# Interface review of a minibinder against an ArsR family transcriptional regulator

The starting design was a 68-residue minibinder of four helices, modelled against an ArsR family transcriptional regulator.

Target sequence: MSEVINLSAPIQAHGAEVTQLELRRPTVQEVRNIKALPYKMDKDEAVSLDMDVAAKYIAVCAAIPTSSVNQLDLADLNNAAWTVAGFFLAPASATLTA

Starting design: MTREEKIKAIVRFFRKVREQAGRFSDVTDEEYYRYLERNPEVADVLFEAMAVTVNPEVQRRWLREVKQ

Structure prediction before any mutation:
Amino acid sequence: MSEVINLSAPIQAHGAEVTQLELRRPTVQEVRNIKALPYKMDKDEAVSLDMDVAAKYIAVCAAIPTSSVNQLDLADLNNAAWTVAGFFLAPASATLTA
Amino acid sequence: MTREEKIKAIVRFFRKVREQAGRFSDVTDEEYYRYLERNPEVADVLFEAMAVTVNPEVQRRWLREVKQ
């Protein structure tokens, strides 16, 4: 199952203008290659989004280069980051709606 | 660490994330535990990635608590 984000501002990916991201769930191998989750947990167990790691997941999940991820409007980046982070919070087979 | 202990640590981590994000509150610990139990390759990679993500002192504390 994939999630679609309509971008508030276009970006360039693969030599073309892109106005929409289609984000699929990362594979086991992609998670193994990135080696981190798109979160940080500090010594007080407080959790925040790790935007550097999230950008890596956005790139693989949308099949765009990291340079294209760097072009995203801040609102689109935040939306995409939470979208890829969400893939870890619920199993695909559970088919959650939010 | 046993497989059961690893899965419990992963479940605890993602429960904390769901609580703090206010997202996916319908996903229960039991449901996520069963998912990881059915998918050992997912559990393995998530545990390894969580170890990079979670503060080392928290990891040590959780592992002690799981072994009780």

All structures and binding changes here were computed by structure prediction, and none was measured.

Binder helix 1 laid F13, F14 and V17 across a hydrophobic surface formed by target L37, Y39, M41, V47, F88 and L89. Helix 2 met target F88 and P91, and helix 3 ran past target R32, A36 and L37. Binder T53 and N55 made backbone hydrogen bonds to the target strand at M41, while binder K16, R61 and W62 gathered around target E45. Below, target residues are always labelled as such, and all others belong to the binder.

## The strand around target M41

The first design carried N55D, in the loop after helix 3, where asparagine bonded to the backbone of target M41 and touched target D42 and K43. With it introduced, predicted binding stayed about the same, and the starting design was retained. Aspartate kept these contacts, probably because it has nearly the same shape and the hydrogen bond used only main-chain atoms.

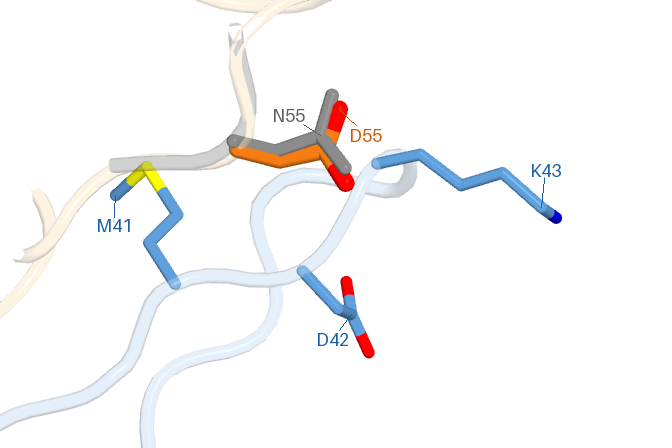
N55D beside target M41, D42 and K43, with the old side chain gray, the new one orange and target residues blue. Dashes in these pictures mark polar contacts in a single prediction; the description keeps to bonds found in a majority of the models.

F13W replaced a helix 1 ring that rested against target L37, Y39 and M41. The predicted outcome was a loss of binding. Tryptophan reached the same residues, but T53 lost its backbone bond to target M41, suggesting that the larger ring disturbed the neighbouring strand pairing.

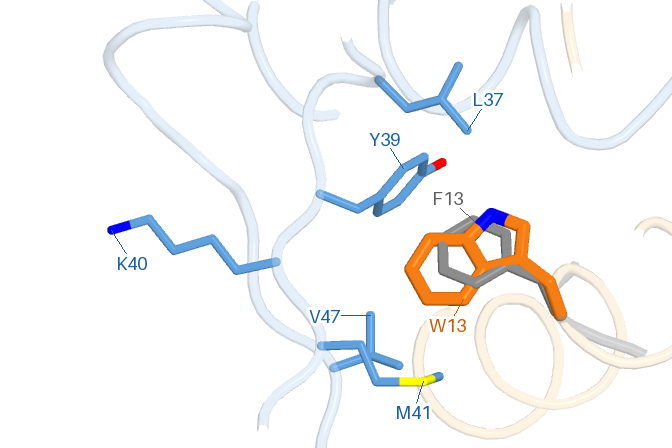
F13W among target L37, Y39 and M41.

## The target helices and the loop at P91

R23I+V45A changed a loop arginine lying against target W82 and a helix 3 valine touching target V28, V31 and R32. Modelled association was favored over the start, and this became the best design so far. I23 met target L89, A45 kept only target R32, E48 gained a salt bridge to that arginine, and M50 reached target L37. The smaller alanine may have let helix 3 settle differently, though neither replacement was tested alone.

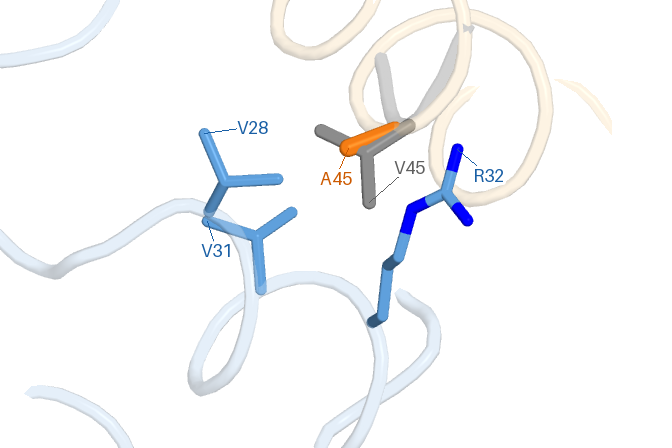
V45A facing target V28, V31 and R32.

On that background, V42A shortened a helix 3 side chain that only grazed target V28. Predicted binding stayed about the same, and the replacement was not kept. Alanine was just as marginal a contact, as might be expected at the rim of an interface.

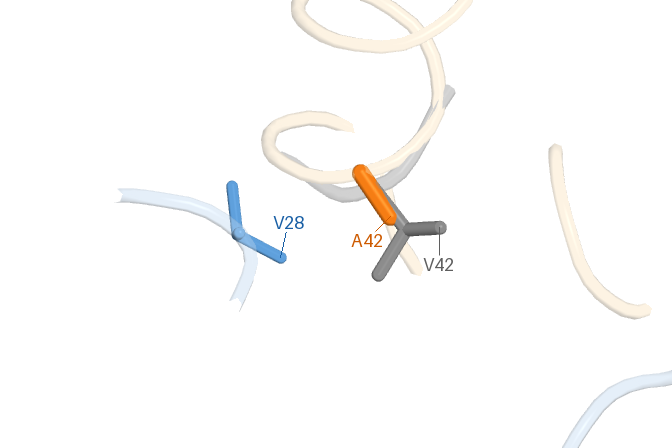
V42A near target V28.

Y35F removed the hydroxyl from a helix 2 ring resting on target P91. The computed outcome was no real change in binding, so tyrosine stayed. Phenylalanine still met the proline, which suggests that the ring supplied the contact and the hydroxyl added little.

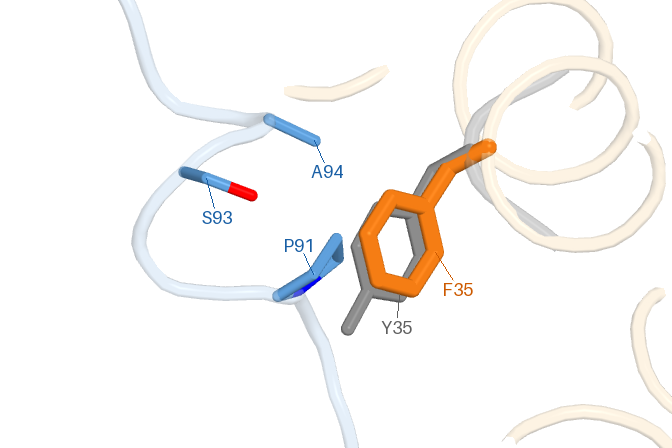
Y35F beside target P91, S93 and A94.

## The target segment from A36 to E45

N55I put a branched hydrophobic residue where asparagine had bonded to target M41 and touched target D42 and K43. Predicted association was strongly disfavored relative to the best design so far. Isoleucine retained only target K43, and both it and T53 lacked the backbone bond to target M41. Branching close to the main chain may have distorted the loop, outweighing gains such as a salt bridge from R12 to target E45.

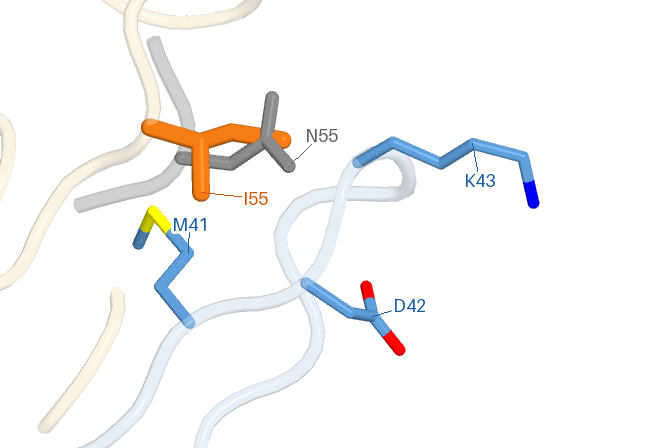
N55I beside target M41, D42 and K43.

A49I+N55D enlarged a helix 3 alanine set against target A36 and L37, and again changed the asparagine paired with target M41. With both introduced, predicted binding weakened sharply. I49 additionally reached target V31 and K35, but M50 and T53 lost target L37, and D55 lost its backbone bond. Since N55D alone had been neutral in the starting design, the likelier cause was isoleucine wedging helix 3 away.

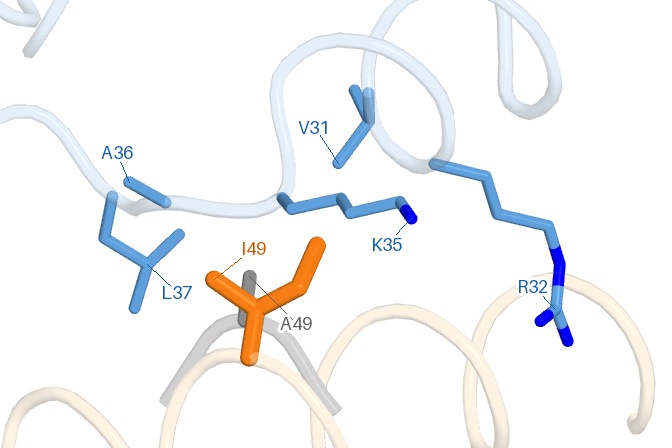
A49I among target V31, K35, A36 and L37.

F13W was tried again, now alongside I23 and A45, at the ring touching target L37, Y39 and M41. The outcome was a large predicted loss of binding. Tryptophan added target V47, but K16 and T53 lost their contacts with target M41, and M50 left target L37. The extra bulk again appeared to displace its neighbours.

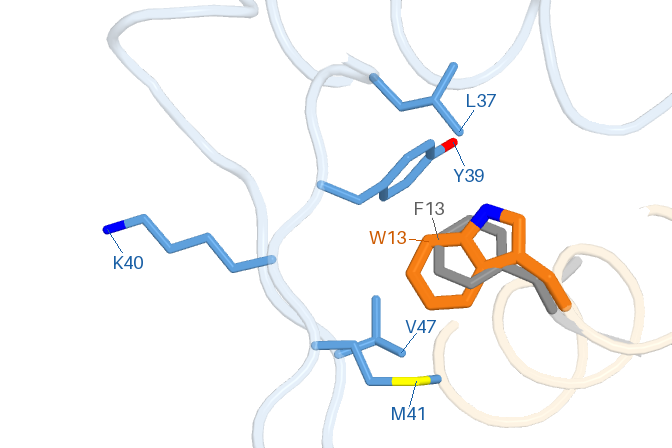
F13W among target L37, Y39, M41 and V47.

A49S added a hydroxyl to the alanine facing target A36 and L37. Modelled association was disfavored relative to the best design so far. The contacts were unchanged and offered no explanation, although burying a hydroxyl without a good partner generally carries a cost.

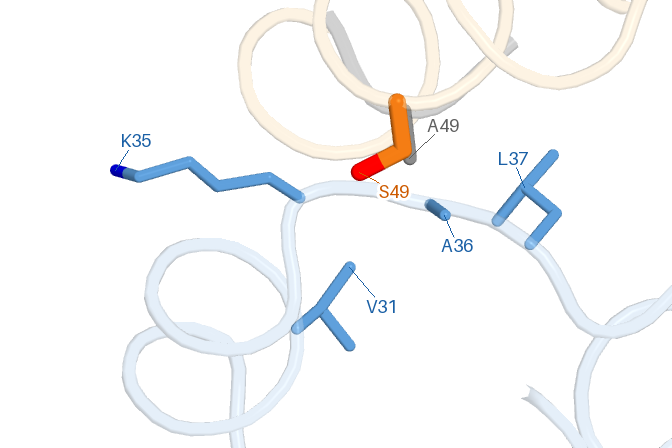
A49S facing target A36 and L37.

T53V+W62E changed two positions along the strand. T53 had touched target L37 and Y39 and bonded to the backbones of target L37 and M41, while W62, in helix 4, lay against target M41 and hydrogen-bonded to target E45. Together the replacements greatly weakened predicted binding. V53 touched target L37, Y39 and K40 without those bonds, E62 found no lasting contact, and N55 lost its backbone pairing. Placing an acid near target E45 was plausibly costly, but this design could not separate the two effects.

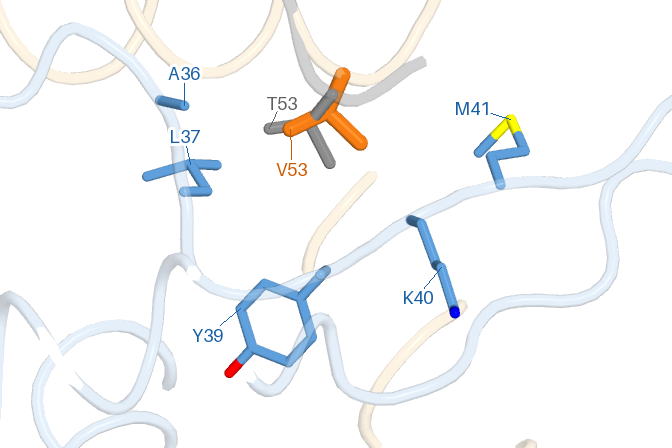
T53V beside target L37, Y39, K40 and M41.

M50I+N55D altered the helix 3 methionine touching target L37, along with the asparagine paired with target M41. The computed outcome was a large loss of binding. Both new residues kept their partners, so the contacts did not explain it. Given the earlier tolerance of N55D, a poor fit of branched isoleucine in the helix is one possibility.

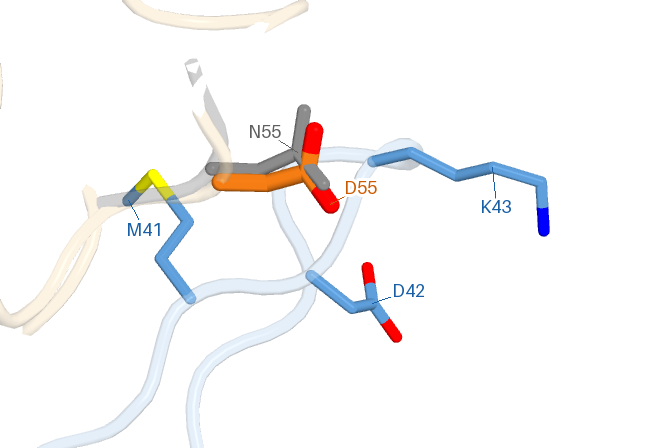
N55D, made together with M50I, beside target M41, D42 and K43.

E57F replaced a helix 4 glutamate that only brushed target K43. Predicted association was disfavored relative to the best design so far. Phenylalanine made no stable contact with the target. The change may have removed a loose attraction to the lysine while leaving a hydrophobic ring in solvent.

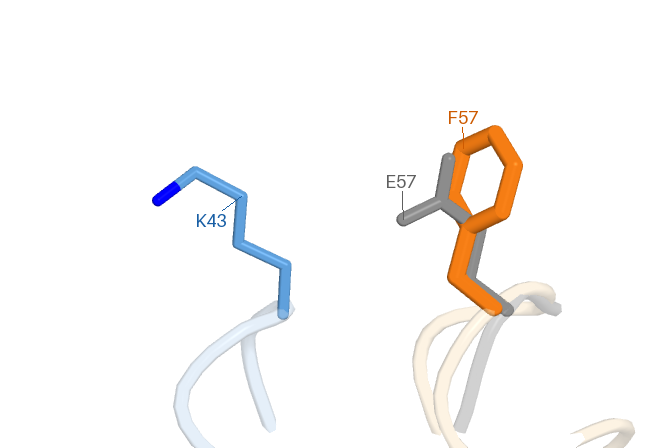
E57F near target K43.

## The hydrophobic surface around target L89

F14K+N55H changed a helix 1 ring lying against target F88 and L89, plus the loop asparagine beside target M41, D42 and K43. With the pair introduced, predicted binding weakened. Histidine preserved the loop contacts, whereas K14 kept only target L89 and M50 lost target L37. A charge on this hydrophobic surface seems the likelier cause, though neither replacement was isolated.

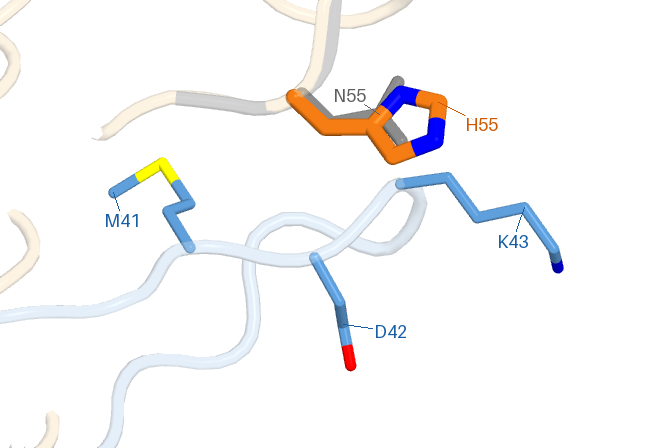
N55H beside target M41, D42 and K43.

V17F enlarged a helix 1 valine nestled among target Y39, V47 and L89. The outcome was a steep loss of predicted binding. Phenylalanine kept those neighbours and added target W82, so lost contacts were not the explanation. The site may simply have been too tight for a ring.

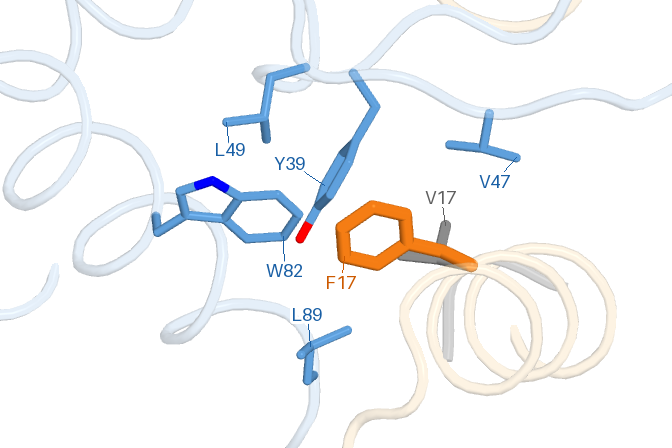
V17F among target Y39, V47, W82 and L89.

R18M replaced the next residue in helix 1, an arginine leaning on target L89. Modelled association was favored over the best design so far, and M18 was carried forward with I23 and A45. Methionine kept target L89, while I23 reached target L96 and D26 met target A94 and bonded to the backbone of target T95. An uncharged, flexible chain probably suited the leucine and may have helped the target's tail lie alongside.

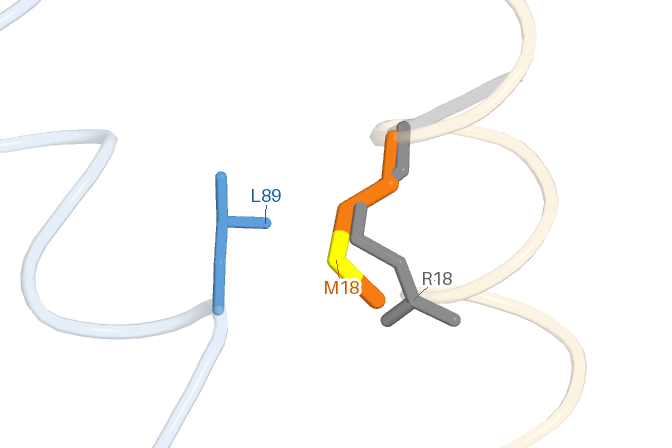
R18M against target L89.

Y32I removed a helix 2 tyrosine that hydrogen-bonded to the backbone of target F88 and touched target L89 and P91. With this replacement, predicted binding fell sharply. Isoleucine only skimmed target P91, and F14, A21 and I23 lost target L37, W82 and L96 respectively. The tyrosine's reach and hydroxyl likely anchored this side of the interface.

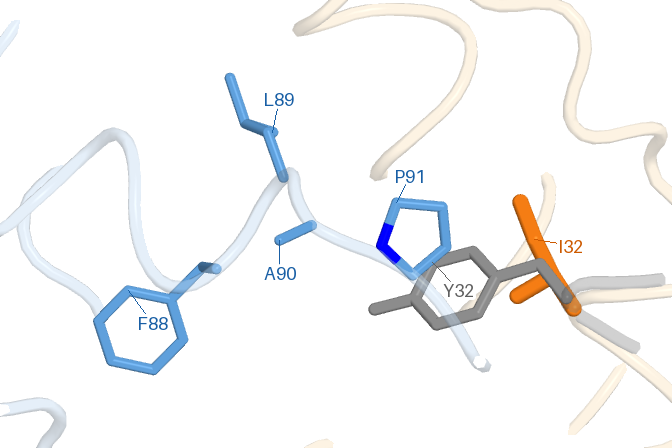
Y32I near target F88, L89 and P91.

M18R+N55D restored arginine where methionine touched target L89, and changed the asparagine paired with target M41. The predicted outcome was a loss of binding. Both positions kept their contacts, but Y32 lost target L89. The earlier single replacements suggest that giving up methionine was the main cost.

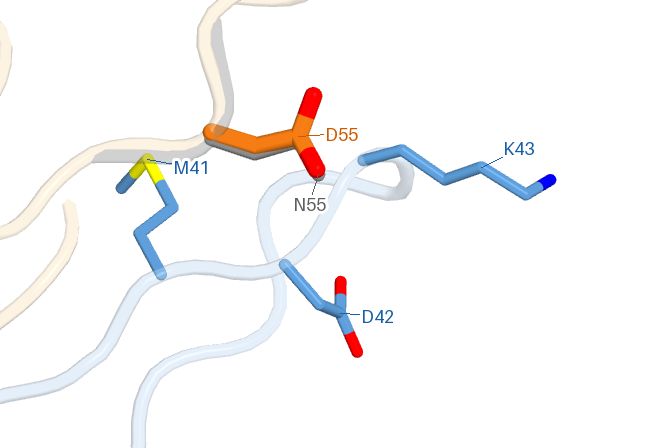
N55D, made together with M18R, beside target M41, D42 and K43.

## Target E45 and the end of binder helix 3

K16N+V52F changed a helix 1 lysine that touched target M41 and formed a salt bridge with target E45, plus a helix 3 valine against target A36. Computed association was strongly disfavored relative to the best design so far. N16 kept only target M41, and F52 found no new partner. R12 picked up a salt bridge to target E45, apparently without compensating. The lost lysine, the added bulk or both could have been responsible.

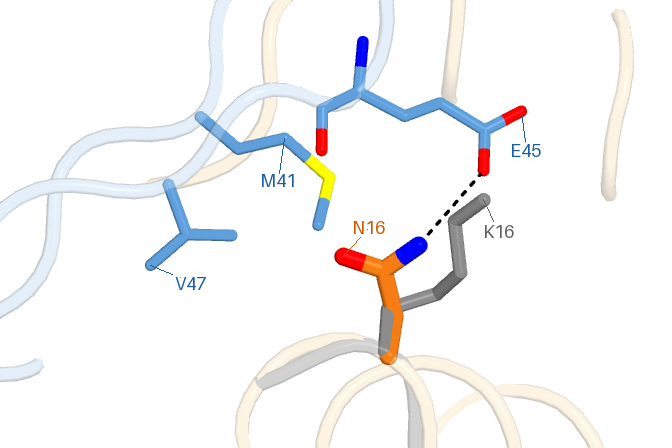
K16N near target M41, E45 and V47.

T53V was made alone, at the threonine that touched target L37 and Y39 and bonded to the backbones of target L37 and M41. With valine introduced, predicted binding improved, and it was kept. V53 gave up the bond to target L37 but held the other contacts and took over target A36 from V52. A49 gained a backbone bond to target L37. A nonpolar residue of the same shape probably fitted better, which suggests that the earlier T53V+W62E loss came from W62E or from the combination.

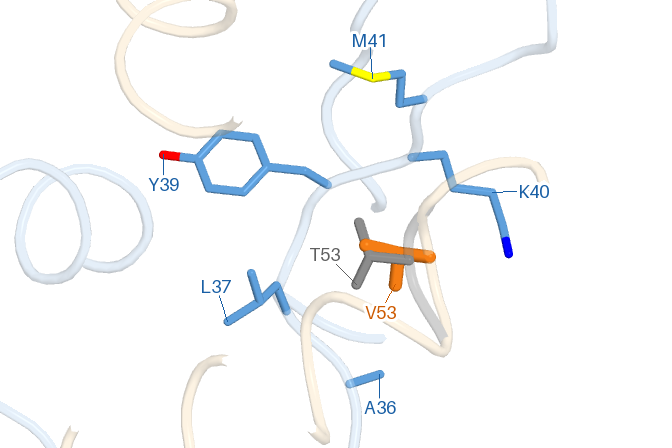
T53V among target A36, L37, Y39 and M41.

## The whole interface

The best design overall carried R18M+R23I+V45A+T53V. It was predicted to bind far better than the start, and its interface was modelled with confidence.

Final design: MTREEKIKAIVRFFRKVMEQAGIFSDVTDEEYYRYLERNPEVADALFEAMAVVVNPEVQRRWLREVKQ

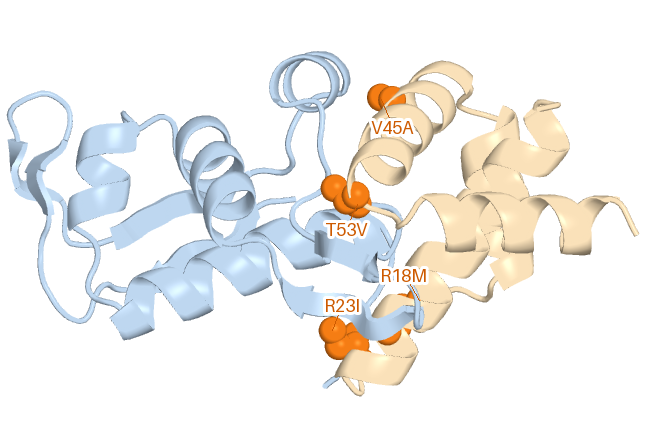
The final complex, with the target pale blue, the binder pale orange and the side chains that differ from the start as orange spheres.

The predictions favor a closely fitted hydrophobic face against target L37, Y39, V47, F88 and L89, with phenylalanine at binder positions 13 and 14, valine at 17 and methionine at 18. Tyrosine at 32 supplies a bond to the backbone of target F88, while either tyrosine or phenylalanine serves at 35. I23 and A45 are favored as a pair.

Along the target strand, the predictions favor alanine at 49, valine at 53, probably methionine at 50, and a residue at 55, such as asparagine, that preserves backbone pairing with target M41. They also favor keeping K16 and W62 around target E45, although that evidence came from paired replacements.

They disfavor extra bulk at 13 and 17, serine and probably larger residues at 49, isoleucine at 32 or 55, and phenylalanine at 57. Reaching more target residues was repeatedly not enough: in these models, side chains did best when they fitted the available space and left the backbone bonds to the target strand intact.